Side-chain edits in a nanobody against a virion structural protein

The nanobody covered a patch of beta strands and adjoining loops on a virion structural protein, shown here as what may be a single domain. This surface consisted largely of small residues such as alanine, serine and threonine, along with a cysteine, a few branched hydrophobic side chains and some larger polar ones.

Target sequence: MPQSEANKDGISILSAQAVTTSGTSAQSAAFGTQTRMVRLCATQAVYFRVGQNPTAINTDTLLPANTVERVAVKPGWRVAALQVSAGGSLSIAECE

Starting nanobody sequence: EVQLVESGGGLVQAGGSLRLSCVASGIGASVDFMAWYRQPPGNERDWVATISRGNTNYADSVKGRFTVSRDNAKNTLYLQMNSLEPEDTATYYCWDFFEAIWGQGTLVTVSS

Folding the sequences together gives this model.
């Protein structure tokens, strides 16, 4: 498996996903077997949660637009996201 | 420190095309996790398109007319804009998701 290229924080990025966000909770694909953390950033504010089979609801953690969040996860988990007021895109970098 | 510089803006007639560029420079610079936004005169900055390595998403208003792409060898993000409308008039910005930085913007004016 090719080594992930480190960014300036020294965090290796293993893979990437983008999830379209809307008024219905949407899940990412399952995280890879080496994934221990994800970096999240959304183009529009979202509610999100992580877990084995998550569904995001409007009382979950708020991620404001253009804000980077780092979340500890386990391999095989997913992130779910639900729009606050407008749909957009959630960018996900899977990290060790 | 990473820096983003947009270019390629200008005056174009409705129905025309334009290609914008965003060059990322500095230690650790990449164009893997990027977005284009635009700010019409007197309005808030609106999301246009996202690229996350091989994954792309577009705002409904630009789907089918705009294409985001990148050239990793040049650390450059592109926005190909076709079938331009006067409503596309805006300052266009690139955004680096994980460095959390904006470029300075490039102005696009679409005349009727």
């Amino acid at each position: 498996m090719p080594q992930s290229e480190a960014n300036k924080d020294g965090i290796s990025i293993l893979s990437a996903q983008a999830v379209t966000t809307s008024g219905t909770s949407a899940q990412s694909a399952a995280f890879g077997t080496q994934t221990r953390m994800v970096r999240l950033c959304a183009t529009q504010a979202v509610y999100f949660r992580v877990g084995q089979n998550p569904t995001a609801i409007n009382t979950d953690t708020l991620l404001p637009a253009n804000t980077v969040e780092r979340v500890a996860v386990k391999p095989g988990w997913r992130v779910a996201a639900l729009q606050v007021s407008a749909g957009g895109s959630l960018s996900i970098a899977e990290c060790e | 420190e990473v820096q983003l510089v947009e270019s390629g803006g200008g005056l174009v007639q409705a129905g025309g095309s334009l290609r914008l560029s965003c060059v990322a420079s500095g230690i650790g610079a990449s164009v893997d996790f990027m977005a284009w936004y635009r700010q019409p005169p007197g309005n808030e900055r609106d999301w246009v398109a996202t690229i996350s390595r091989g994954n792309t998403n577009y705002a409904d208003s630009v789907k089918g007319r705009f294409t985001v792409s990148r050239d990793n060898a040049k650390n450059t993000l592109y926005l190909q804009m076709n079938s331009l409308e006067p409503e596309d008039t805006a300052t266009y910005y690139c955004w680096d998701f994980f460095e959390a930085i904006w470029g300075q913007g490039t102005l696009v004016t679409v005349s009727s």

All structures and outcomes described here were computed, and none was measured in an experiment. Residues are numbered sequentially along each chain, without an antibody numbering scheme. Every edit was made in the binder, and each mutant was compared with the parent sequence, meaning the best design up to that point.

1. Ser52Asn changed a CDR2 serine that hydrogen-bonded to target Ser91. The edit was predicted to impair binding, and the mutant could not be placed reliably on the target. Asparagine can also form hydrogen bonds, but its longer side chain may not have fitted the same space.

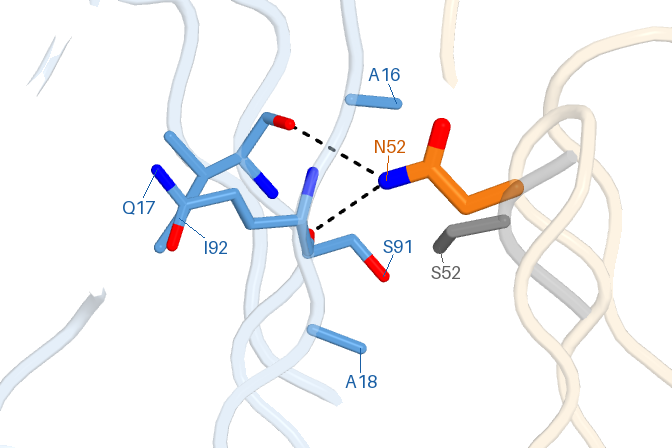
Ser52Asn near target Ala16, Gln17, Ala18 and Ser91, with the old side chain gray, the new one orange and target residues blue. Throughout, dashed lines are the polar contacts of just the one model drawn; some don't hold up in repeat predictions, and the text doesn't count them.

2. Phe97Gly removed a CDR3 ring that rested against target Cys41, Thr43 and Ser91. Predicted binding was impaired, and no dependable complex emerged. Glycine probably left that surface uncovered and made the loop more flexible.

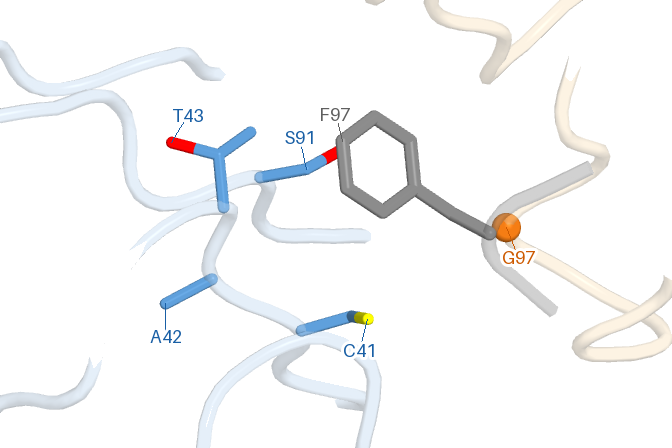
Phe97Gly, laid onto the earlier design's pose, near target Cys41, Thr43 and Ser91.

3. Arg53Met replaced a CDR2 arginine lying against target Ala16 with an uncharged, flexible side chain. This was predicted to impair binding. The mutant's position on the target was uncertain, so no contacts could explain the result.

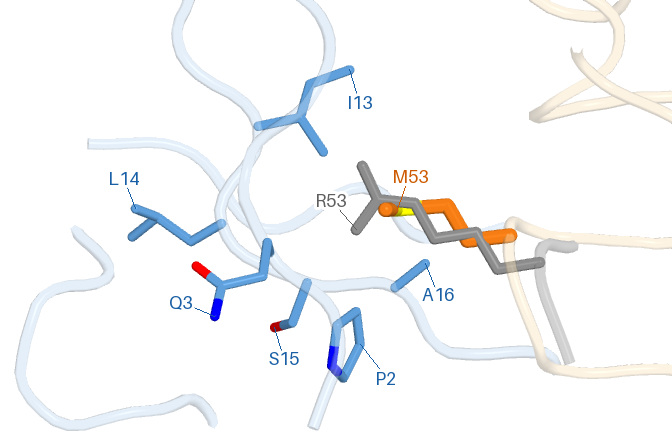
Arg53Met near target Ile13, Leu14, Ser15 and Ala16.

4. Ser52Asn + Arg53Met altered both the hydrogen-bond partner of target Ser91 and the residue touching target Ala16. The pair was predicted to impair binding, again without a trustworthy binding orientation. Neither edit compensated for the other, and the parent sequence remained the starting design.

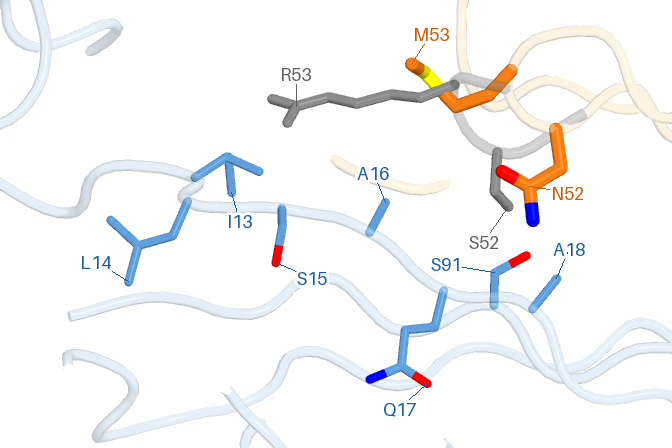
Ser52Asn + Arg53Met near target Ile13 through Ala18 and Ser91.

5. Arg53Met + Phe97Met replaced the arginine beside target Ala16 and the ring over target Cys41, Thr43 and Ser91. Together the edits were predicted to improve binding, and both entered the parent sequence. The binder shifted: Met53 touched target Ser15 and Ala16, Met97 retained target Cys41 and Ser91, and binder Phe98 lost its backbone hydrogen bond to target Arg39. Since Arg53Met alone had fared worse, the flexible Met97 may have allowed a fit that suited Met53. Phe97Met was never tested alone.

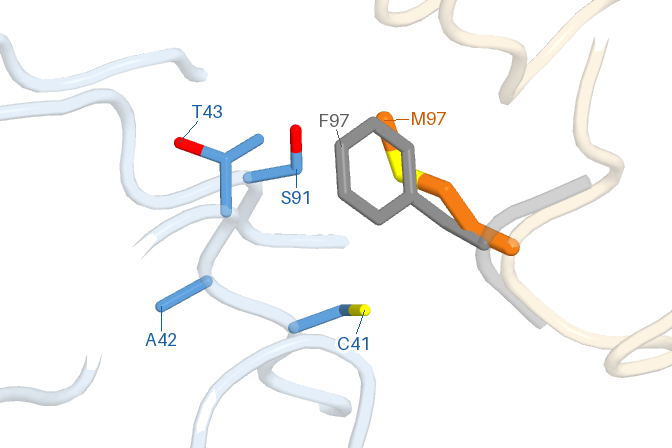
The Phe97Met edit near target Cys41, Ala42, Thr43 and Ser91.

6. Asp96Ser removed a negative charge from a CDR3 position with no persistent target contact. The prediction was for improved binding, and the edit was kept. Ser96 made no lasting contact either, so the contacts did not explain the gain. An indirect effect on loop shape or charge was possible.

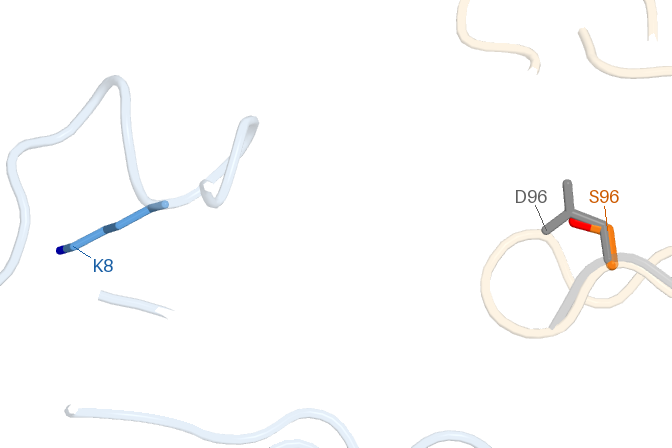
Asp96Ser near target Lys8.

7. Phe98Tyr added a hydroxyl to the CDR3 ring nestled against target Arg39, Val68 and Ala93. It was predicted to impair binding. Tyr98 still reached target Arg39 and Val68 but lost Ala93, suggesting that the polar tip kept the ring from settling into this partly hydrophobic site.

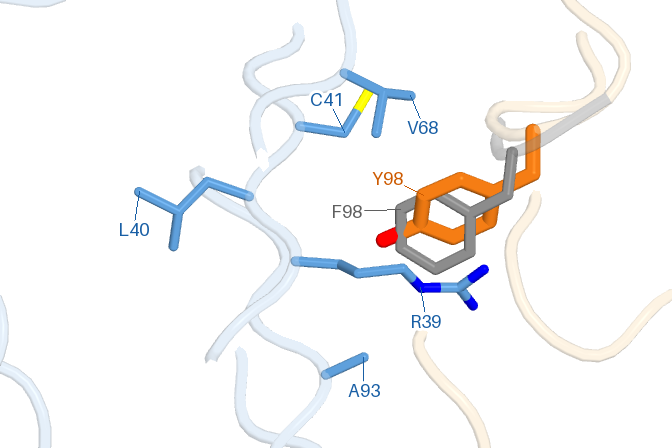
Phe98Tyr near target Arg39, Cys41, Val68 and Ala93.

8. Asn55Val changed a CDR2 residue that touched target Gln17 and hydrogen-bonded to the backbone of target Ala16. Binding was predicted to improve, and Val55 joined the parent sequence. Valine gave up the hydrogen bond and lay against target Gln17 and Ala18, while binder Tyr37 gained packing against target Thr43. A compact nonpolar group seemed to suit this strand better than an amide, which must shed bound water to make contact.

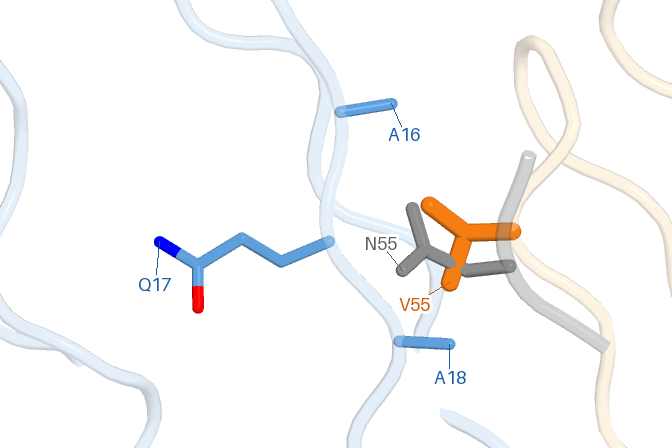
Asn55Val near target Ala16, Gln17 and Ala18.

9. Ser30Ala removed a hydroxyl from a CDR1 residue that had no regular contact with the target. Predicted binding was essentially unchanged, and the edit was not kept. Ala30 also stayed clear of the interface, which probably explained the tolerance, although binder Val55 picked up a contact with target Ala16.

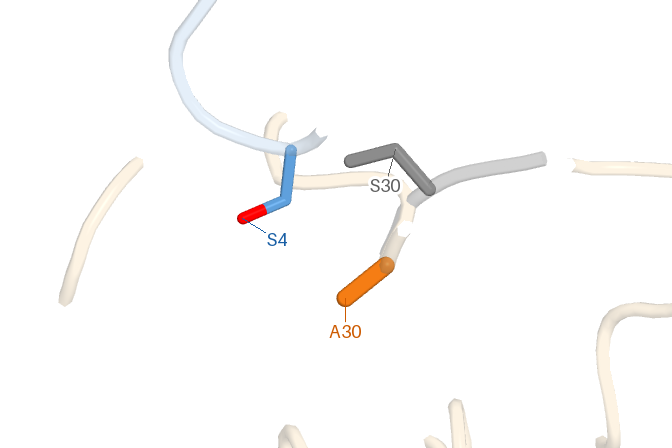
Ser30Ala near target Ser4.

10. Asn57Gln lengthened a CDR2 side chain that hydrogen-bonded to target Thr20 and Ser89 and also leaned on Ser89. The longer amide was predicted to impair binding. Gln57 preserved those interactions and additionally touched target Ala18, so lost contacts were not the explanation. Holding a more flexible side chain in place may have cost more than it returned.

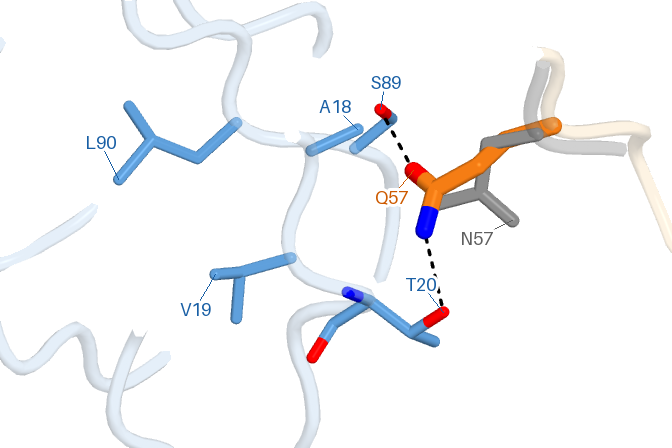
Asn57Gln near target Ala18, Thr20 and Ser89.

11. Met53Ser shortened the side chain that now spanned target Ile13, Ser15 and Ala16. This was predicted to impair binding severely. Ser53 only grazed target Ala16, and binder Phe98 lost contact with target Ala93. Serine apparently lacked the reach and nonpolar surface to cover the patch.

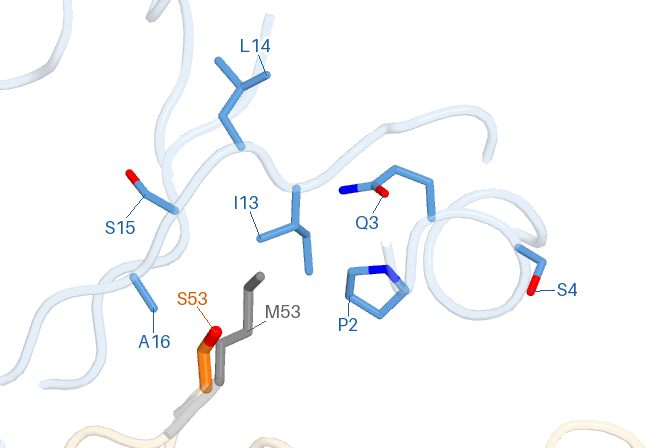
Met53Ser near target Ile13, Leu14, Ser15 and Ala16.

12. Ser52Thr added a methyl group to the serine hydrogen-bonded to target Ser91. The mutant showed impaired binding in the prediction. Thr52 kept the bond and pressed against Ser91, and binder Thr50 gained packing and a hydrogen bond with target Ser89, but binder Met53 lost target Ser15. Even this small addition may have nudged the loop out of its preferred position.

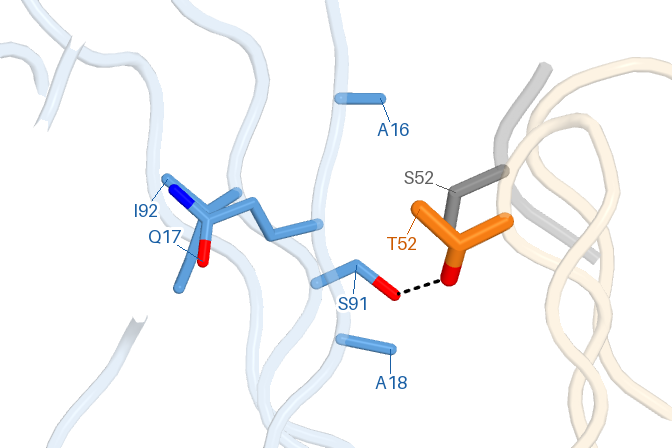
Ser52Thr near target Ala16, Gln17, Ala18 and Ser91.

13. Met53Arg restored the original residue where methionine touched target Ile13, Ser15 and Ala16. The reversal was predicted to impair binding. Arg53 contacted target Ile13 and Ala16 and hydrogen-bonded to the Ile13 backbone, but it missed Ser15, and binder Tyr37 lost its packing with target Thr43. An uncharged chain therefore seemed preferable in this parent sequence, although mutant 3 had shown the opposite preference in the starting design.

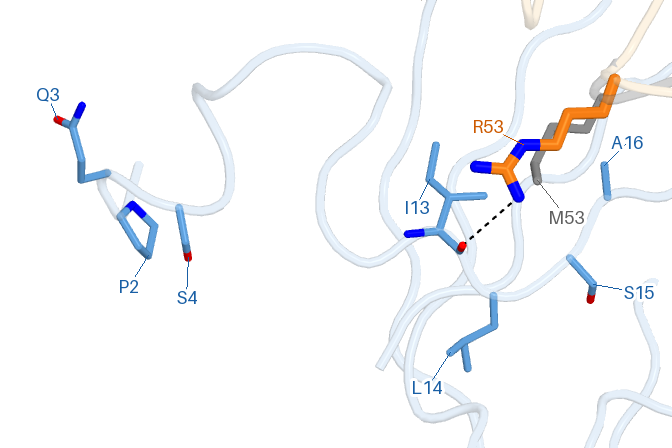
Met53Arg near target Ile13, Leu14, Ser15 and Ala16.

14. Val55Asp put a negative charge where valine met target Gln17 and Ala18. Binding was predicted to be greatly impaired. Asp55 kept those contacts and added a hydrogen bond to the Ala18 backbone, while binder Asn57 gained packing with target Thr20. These additions probably could not repay the cost of stripping water from a carboxylate beside an uncharged stretch of strand.

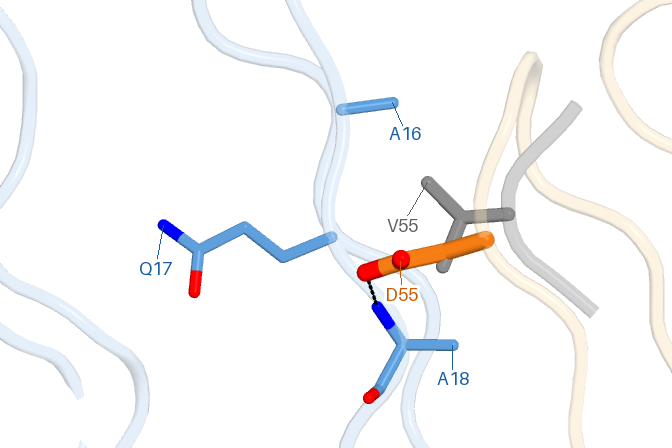
Val55Asp near target Ala16, Gln17 and Ala18.

15. Ser52Tyr placed a large aromatic ring at the position hydrogen-bonded to target Ser91. It was predicted to impair binding drastically, and the model found no convincing way to dock the mutant. Together with the asparagine and threonine results, this suggested that there was little room beyond serine.

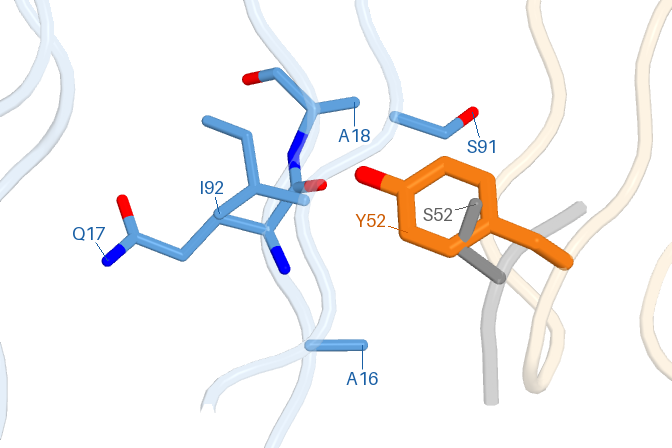
Ser52Tyr near target Ala16, Gln17, Ala18 and Ser91.

16. Val55Phe enlarged the hydrophobic side chain against target Gln17 and Ala18. A large impairment of binding was predicted. Phe55 extended its contacts to target Ala16, but binder Tyr37 lost its packing with target Thr43, and binder Asp32 came close to the similarly charged target Glu5. The ring may have tilted the binder, which would make size as important as hydrophobicity here.

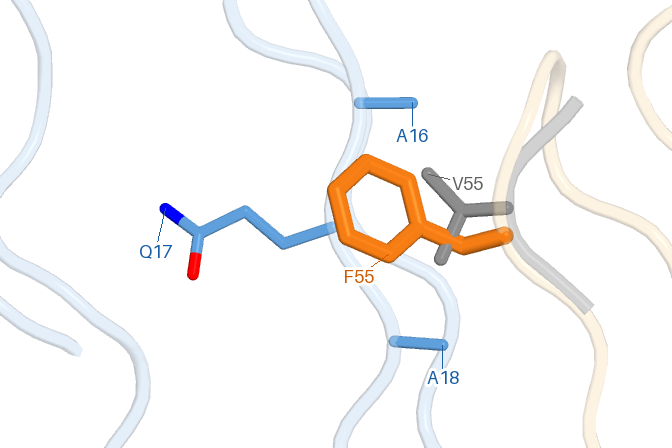
Val55Phe near target Ala16, Gln17 and Ala18.

17. Trp95Asn replaced the CDR3 indole that covered target Cys41 and Asn66. The edit was predicted to impair binding. Asn95 made only glancing contact with target Asn66, and although binder Phe98 gained a contact with target Cys41, this apparently did not replace the broad face of tryptophan.

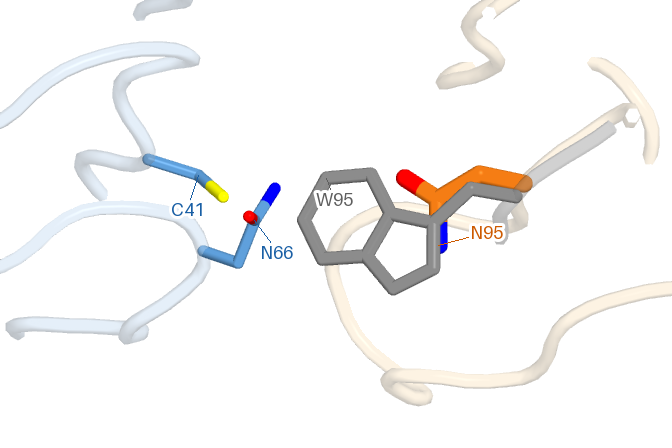
Trp95Asn near target Cys41 and Asn66.

The best design overall was mutant 8, which carried Arg53Met + Asn55Val + Asp96Ser + Phe97Met. It was predicted to bind far better than the starting design, and its interface was modelled with confidence.

Final nanobody sequence: EVQLVESGGGLVQAGGSLRLSCVASGIGASVDFMAWYRQPPGNERDWVATISMGVTNYADSVKGRFTVSRDNAKNTLYLQMNSLEPEDTATYYCWSMFEAIWGQGTLVTVSS

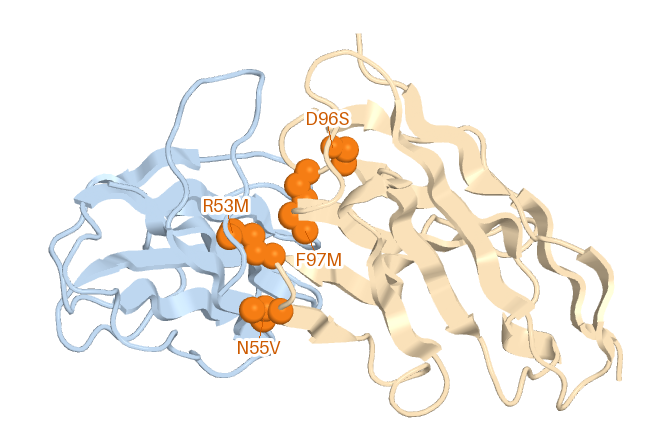
The whole final complex, with the target pale blue, the binder pale orange and the side chains that differ from the start as orange spheres.

For this target, the predictions favored nonpolar coverage of the right size around closely fitted hydrogen bonds. In CDR2, that meant the long, uncharged Met53 over target Ile13, Ser15 and Ala16, provided it came with Met97, and the compact Val55 against target Gln17 and Ala18. Short polar side chains supplied the hydrogen bonds, from binder Ser52 to target Ser91 and from binder Asn57 to target Thr20 and Ser89.

In CDR3, the favored residues were a broad Trp95 over target Cys41 and Asn66, a flexible Met97 over target Cys41 and Ser91, and Phe98 against target Arg39, Val68 and Ala93. Serine was preferred to aspartate at binder position 96, without a direct contact to explain it. Binder Phe33, Tyr37 and Trp47 completed the interface but were never varied.

The predictions argued against enlarging binder residues 52 or 57, cutting back the side chains at 53, 95 or 97, placing a negative charge or a ring at 55, and adding a hydroxyl at 98. Extra contacts or hydrogen bonds were not enough in themselves, since several mutants gained them while their predicted binding declined.